# Side-chain replacements in a minibinder against a RelE/ParE family toxin

The target was a RelE/ParE family toxin from a type II toxin-antitoxin system, in which a protein antitoxin normally holds the toxin in check. The site was largely helical, with some strand and loop, and mixed nonpolar side chains with charges of both signs.

Target sequence: MAVRIFKNAWFERFTRKQRIADAALVDAVRRAERGQIDADLGGGVIKQRVARAGQGKSGGYRTIILFRLEQRAFFVFGFAKSEQANIEDGEEALFKKMAKELLALSDAQMAVLIGKGRFSEVEDGEEV

Starting minibinder, 90 residues: LTKAEKSRLAKRYYRAFNLLLYRYQQKKNPGWQPDPADVAEDEAGMDEADEALIAEVKEESEGYTADEHLQAAVDYWMLAIRLLTADADQ

Predicted complex (target, then binder):
């Protein structure tokens, strides 16, 4: 089964402002599914680069993805490469707390969060 | 609480999360500022209880490190998520 991809409301705003295409998010998750992970922080948390549409790799974004193979990926935070916000050990623990909570949610719980606008699903619908 | 009251309370907690996450980013990246339009959107439609919580959060978080801002942000985020999902799947 294809991994379902979600953005939390914070990240939705980030992608809108930065004009990050859904295809770039899908690509980042597909790379992770193939084991191509830029930084594995443990506990289901990865840091993954996301390229701008039509831009070189050096002009991309760094994202925090809460990821479980063959289930779900959640984009929860992102920042421009120029901002240089490194993730420190204490901060990793907090993203792992978020991962534990999110990756344990049922489909019914996710549907509620989507309906309340806390998450949105990224469509992998290039061919539908 | 009713579903409507839970929804309003969850949104209140999410506003606190947004504020604290902005401050986290400011601490990690001195000179960074949130987009004023995003701040205005977060503040739209706040009632007195919303304003009271936001004022309390600003006061309590004064002097926080980046890590402390992120910790508080995640705590409010978890409260909002748990509030919205408490009855789902039951």
């Amino acid at each position: 089964m294809a991994v379902r991809i979600f953005k939390n409301a914070w990240f939705e705003r980030f992608t809108r402002k930065q004009r990050i295409a859904d295809a770039a998010l899908v690509d980042a998750v597909r790379r992770a599914e193939r084991g191509q992970i830029d930084a594995d922080l443990g506990g289901g948390v990865i840091k993954q680069r996301v390229a701008r549409a039509g831009q070189g790799k050096s002009g991309g974004y760094r994202t925090i993805i809460l990821f479980r193979l063959e289930q779900r990926a959640f984009f929860v935070f992102g920042f421009a490469k120029s901002e240089q916000a490194n993730i420190e050990d204490g901060e990793e623990a907090l993203f792992k707390k978020m991962a534990k909570e999110l990756l344990a949610l049922s489909d019914a719980q996710m549907a509620v969060l989507i309906g309340k606008g806390r998450f949105s699903e990224v469509e992998d619908g290039e061919e539908v | 609480l009713t579903k409507a009251e839970k929804s309003r309370l969850a949104k209140r907690y999410y506003r606190a999360f947004n504020l604290l996450l902005y401050r986290y980013q400011q601490k990690k990246n001195p000179g960074w500022q949130p987009d004023p339009a995003d701040v205005a959107e977060d503040e739209a439609g706040m009632d007195e209880a919303d304003e009271a919580l936001i004022a309390e959060v600003k006061e309590e978080s004064e002097g926080y490190t980046a890590d402390e801002h992120l910790q508080a942000a995640v705590d409010y985020w978890m409260l909002a998520i748990r509030l919205l999902t408490a009855d789902a799947d039951q």

All structures and binding effects described here were computed, and none was tested experimentally. Each mutant was compared with the parent sequence, meaning the best design at that point.

## Asn18 to Val and Ala88 to Trp

All told, this double mutant was predicted to bind more weakly. Binder Asn18, in helix 1, had grazed target Trp10 and Arg13, while loop residue Ala88 had rested on target Gln109. Neither new side chain held a steady contact, and binder Asp38 lost its salt bridge to target Arg13. Tryptophan may have been too bulky, but the two effects could not be separated, and both replacements were dropped.

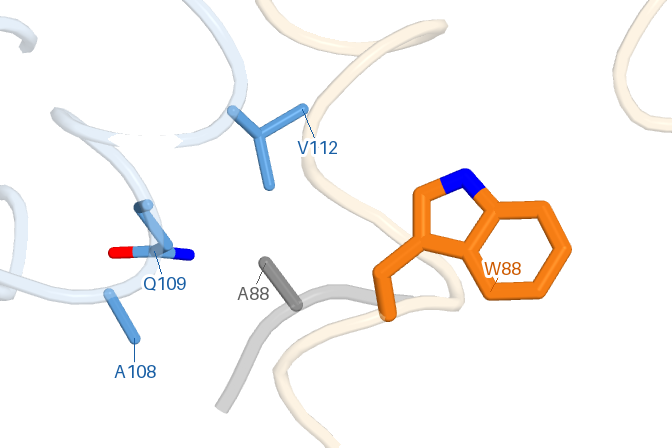
Ala88 to Trp near target Ala108, Gln109 and Val112, with the old side chain gray, the new one orange and target residues blue. Only one of the repeated predictions is pictured each time, with dashes for its possible hydrogen bonds; the description keeps to bonds found in a majority of the models.

## Glu41 to Ile

The thing to know about Glu41 to Ile is that it left the modeled binding about the same. In binder helix 2, a salt bridge to target Arg13 gave way to a glancing contact. Binder Asp38 and Asp42 also paired with that arginine, which may have made the glutamate dispensable. The parent sequence stayed.

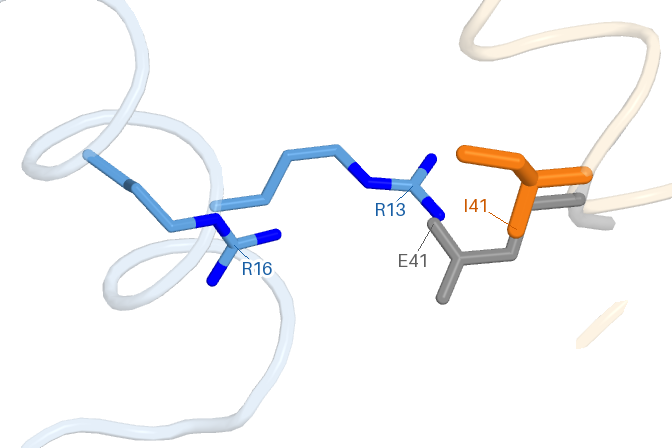
Glu41 to Ile beside target Arg13 and Arg16.

## Asn29 to Leu

The predicted interface after Asn29 to Leu was about as stable as before. This binder loop residue had leaned on target Glu83, whereas leucine only brushed target Gln84. Binder Tyr24 also lost its hydrogen bond to target Glu91, apparently at little cost. Asn29 was retained.

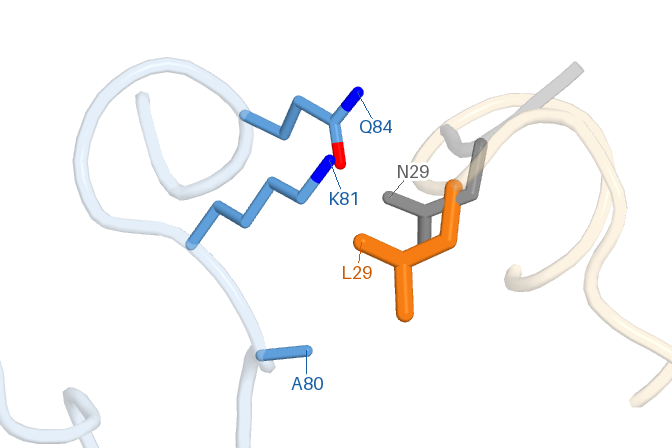
Asn29 to Leu near target Ala80, Lys81 and Gln84, with the old binder laid onto the new pose.

## Trp32 to Asn

With Trp32 to Asn included, the binder was expected to underperform the parent sequence. The loop tryptophan had lain against target Glu83, and the mutant could not be placed reliably. The large ring may have supported the binder's loop as well as the contact, and it was kept.

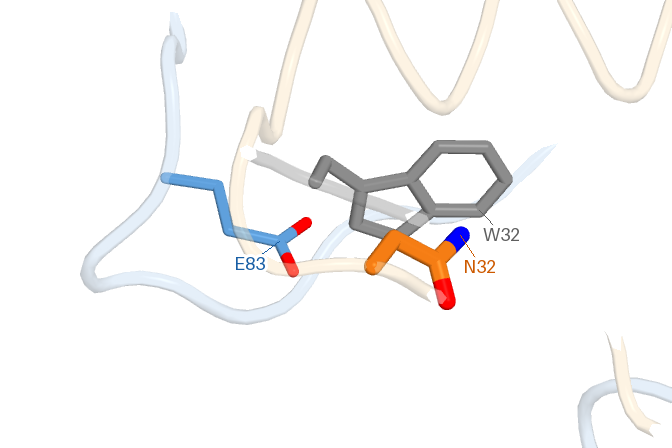
Trp32 to Asn beside target Glu83.

## Tyr24 to Asn

The bottom line on Tyr24 to Asn was essentially unchanged predicted binding. From binder helix 1, tyrosine had touched target Phe77 and hydrogen-bonded to target Glu91, while the shorter asparagine scarcely reached Glu91. Binder Leu21, Lys28 and Leu70 also shed interactions, so the contacts did not explain the tolerance. The replacement was not adopted.

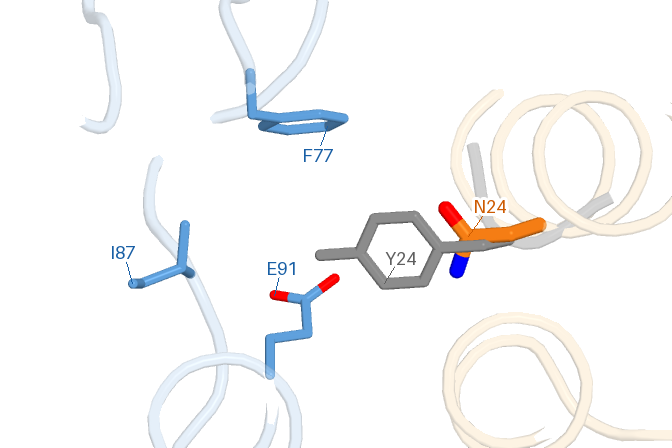
Tyr24 to Asn with target Phe77, Ile87 and Glu91.

## Ile81 to Tyr

Overall, the Ile81 to Tyr mutant bound more weakly in the model. Isoleucine, in binder helix 4, had sat against target Leu113. Tyrosine kept that contact and added target Leu105, but binder Trp77 lost touch with target Glu101. The larger ring may have crowded its neighbors, and Ile81 stayed.

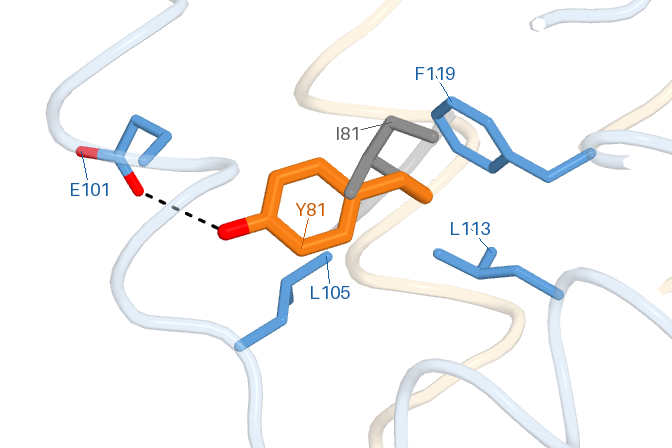
Ile81 to Tyr among target Glu101, Leu105, Leu113 and Phe119.

## Met78 to Asp

The main point about Met78 to Asp is that it greatly weakened the predicted interaction. Methionine, in binder helix 4, had lain along target Lys97 and Glu101, and the mutant had no dependable bound arrangement. Aspartate probably gave up nonpolar contact with their side-chain stems while bringing a like charge near Glu101. It was discarded.

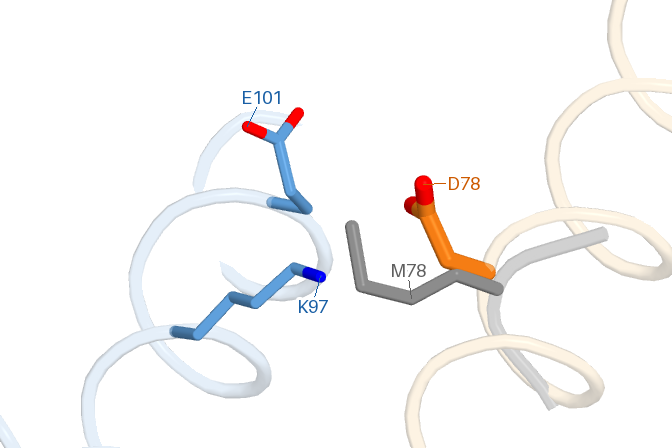
Met78 to Asp beside target Lys97 and Glu101.

## Arg82 to Gln

After Arg82 to Gln, the modeled interface was plausibly less stable. The arginine in binder helix 4 had formed a salt bridge with target Glu101, which neutral glutamine hardly touched. Loss of that charge pair was the likely cause, and Arg82 remained.

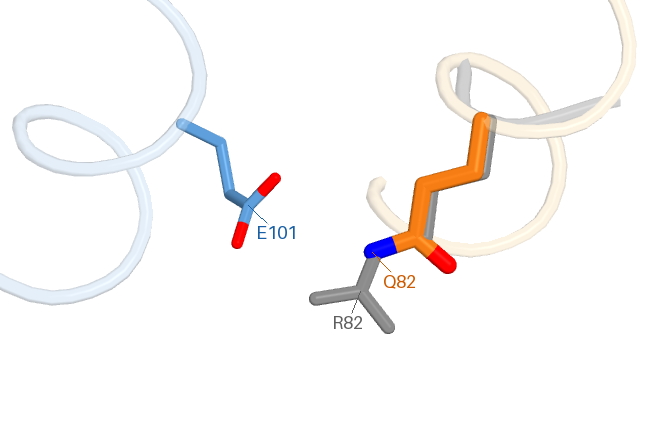
Arg82 to Gln opposite target Glu101.

## Phe17 to Gly

A binder carrying Phe17 to Gly was predicted to fall far short of the parent sequence. The phenylalanine in binder helix 1 had pressed against target Trp10, and without it the binder's placement was uncertain. Glycine removes the aromatic surface and tends to destabilize helices, so either effect could have contributed. Phe17 was kept.

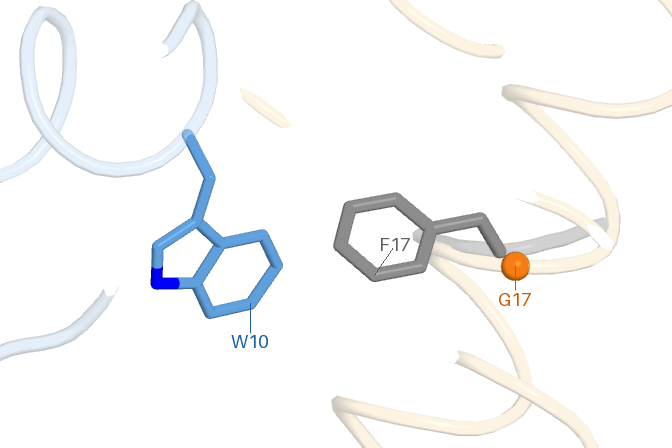
Phe17 to Gly near target Trp10, with the mutant laid onto the earlier design's pose.

## Gln25 to Glu

The upshot of Gln25 to Glu was much poorer predicted binding. Glutamine, in binder helix 1, had nestled against target Trp10 and Phe77, and the mutant gave no trustworthy complex. The two side chains are nearly the same shape, which pointed to charge: a carboxylate is costly to strip of water beside aromatic rings, and target Glu83 may have repelled it. The replacement was dropped.

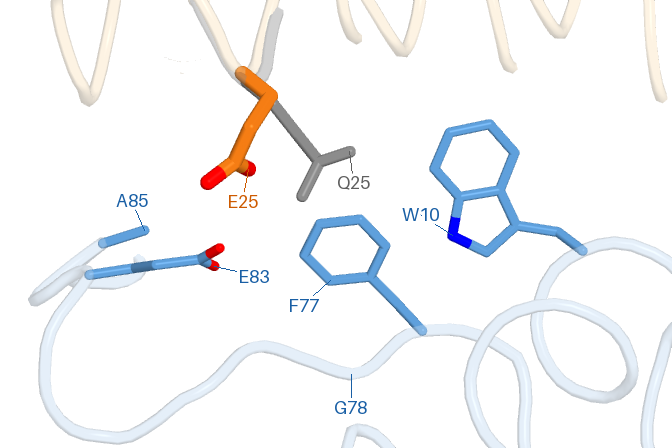
Gln25 to Glu, laid onto the earlier design's pose, with target Trp10, Phe77, Gly78, Glu83 and Ala85.

## Met78 to Leu and Leu84 to Asp

All told, this mutant was predicted to bind far more strongly. Both positions lay in binder helix 4. Leu78 kept methionine's contacts with target Lys97 and Glu101. Leu84 had touched target Leu113, Lys116 and Arg118 without complementing their positive charges, whereas Asp84 formed salt bridges with Lys116 and Arg118 and still met Leu113.

Those charge pairs plausibly outweighed the contacts lost between binder Tyr14 and target Ala9 and between binder Trp77 and target Glu101. Neither replacement was tried alone, however, so the gain belonged to the pair. Both entered the parent sequence.

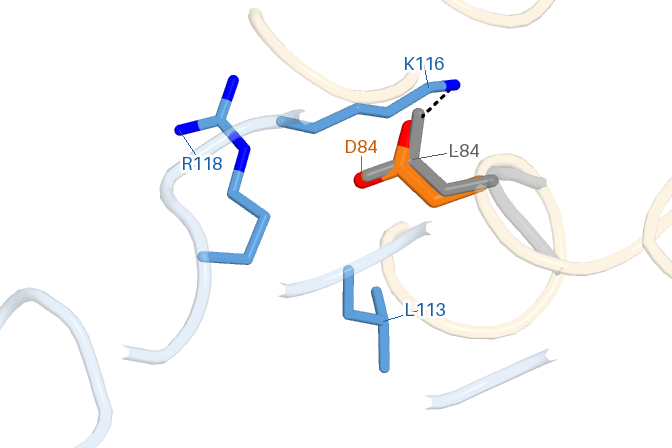
Leu84 to Asp with target Leu113, Lys116 and Arg118.

## Trp77 to Tyr

The thing to note about Trp77 to Tyr is that it strengthened the computed interaction. Tryptophan, in binder helix 4, had contacted target Met98, Leu102 and Phe119. Tyrosine gave up Phe119 but hydrogen-bonded to Asn8 on a target strand. Binder Leu78 also reached target Met98, and binder Ile81 reached target Leu102, suggesting that the smaller ring let the helix settle more snugly. Tyr77 was carried forward.

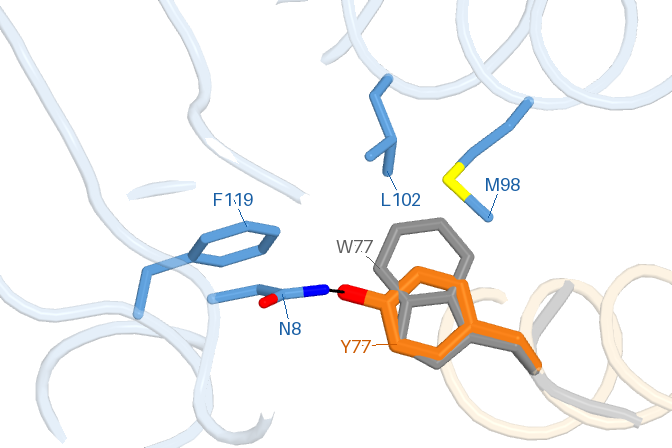
Trp77 to Tyr among target Asn8, Met98, Leu102 and Phe119.

## Glu41 to Tyr

The modeled interface after Glu41 to Tyr was plausibly as stable as before. Like isoleucine at this helix 2 position, tyrosine traded the salt bridge to target Arg13 for a faint contact, again suggesting that the charge was redundant. The parent sequence was unchanged.

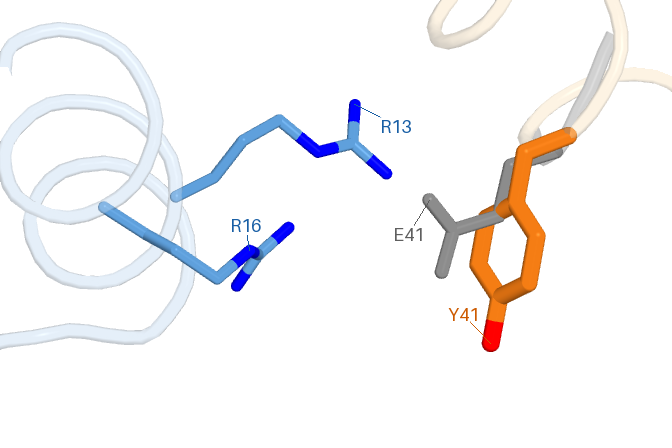
Glu41 to Tyr beside target Arg13 and Arg16.

## Asp38 to Gly and Asp89 to Ala

With both replacements included, the binder was expected to track the parent sequence closely. Asp38, in binder helix 2, had formed salt bridges with target Arg13 and Lys17, and glycine offered a backbone hydrogen bond to Arg13 instead. Near the binder's C terminus, Asp89 had only skimmed target Ser106 and Ala108, as alanine did target Gln109. A new backbone hydrogen bond between binder Asp84 and target Lys116 may have helped offset the losses. Neither replacement was kept.

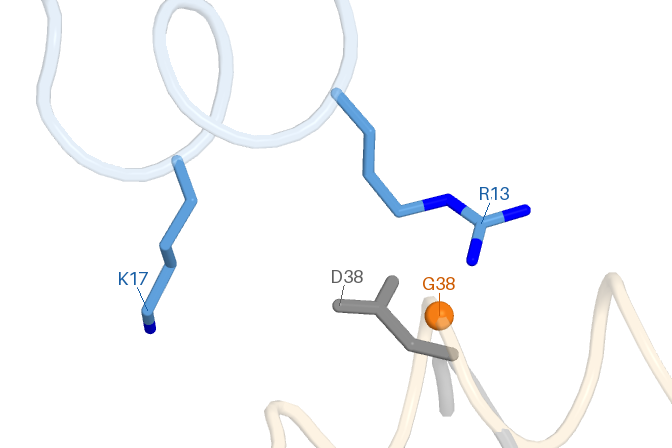
Asp38 to Gly near target Arg13 and Lys17.

## Glu41 to Tyr and Val74 to Leu

In short, predicted binding was about the same for this pair. Binder Tyr41 again gave up the salt bridge to target Arg13. In binder helix 4, Leu74 preserved valine's contacts with target Leu94 and Met98 and added Phe95. Since Tyr41 alone had been neutral, the extra nonpolar contact seemed to contribute little. Both were set aside.

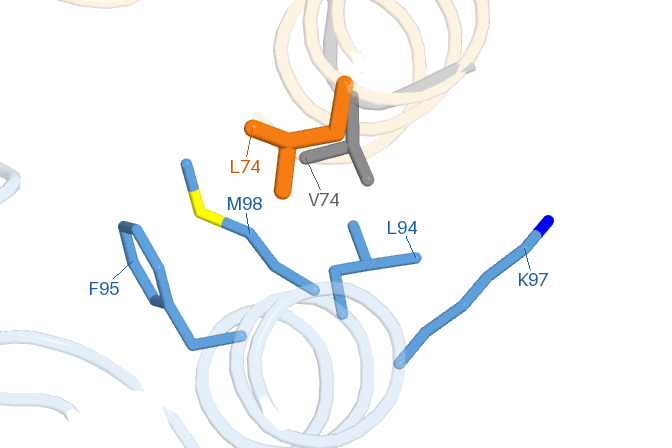
Val74 to Leu with target Leu94, Phe95, Lys97 and Met98.

## Leu21 to Met

On balance, the Leu21 to Met mutant was predicted to bind more strongly. Methionine, in binder helix 1, met the same target rings as leucine, Trp10 and Phe77. Binder Asn18 gained contact with target Trp10 and binder Val74 with target Lys97, while binder Asp35 and Asp38 lost their salt bridges to target Lys17. The flexible, unbranched side chain may have fitted the rings better, though the contacts alone did not establish why. Met21 was kept.

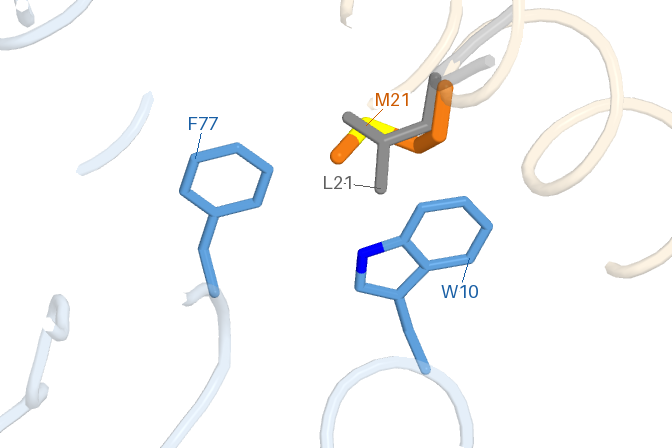
Leu21 to Met beside target Trp10 and Phe77.

## The resulting design and the target's preferences

The best design combined Leu21 to Met, Trp77 to Tyr, Met78 to Leu and Leu84 to Asp. Its interface was modeled with confidence, and it was predicted to bind far better than the starting minibinder.

Final sequence: LTKAEKSRLAKRYYRAFNLLMYRYQQKKNPGWQPDPADVAEDEAGMDEADEALIAEVKEESEGYTADEHLQAAVDYYLLAIRLDTADADQ

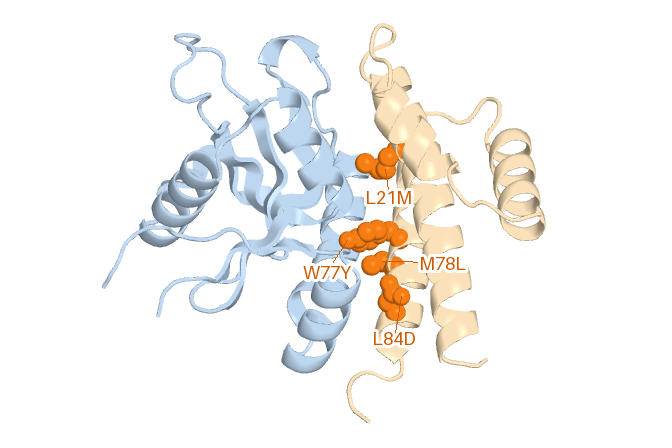
The whole final complex, with the target pale blue, the binder pale orange and side chains that differ from the start as orange spheres.

On binder helix 1, the predictions favored uncharged side chains over target Trp10 and Phe77: aromatic Phe17, flexible Met21 and neutral Gln25. On helix 4, they favored Tyr77, whose hydrogen bond reached target Asn8, and medium-sized aliphatic residues at 78 and 81 against target Met98, Leu102 and Leu113. Complementary charges bordered that patch, with binder Arg82 facing target Glu101 and binder Asp84, introduced together with Leu78, facing target Lys116. Binder Trp32 was also worth keeping, although it made no steady target contact in the final model.

Binder positions 24, 29, 38, 41, 74 and 89 tolerated the replacements tried. The predictions disfavored acids at binder positions 25 and 78, glycine at 17, asparagine at 32, a bulky ring at 81, loss of the positive charge at 82, and Val18 combined with Trp88.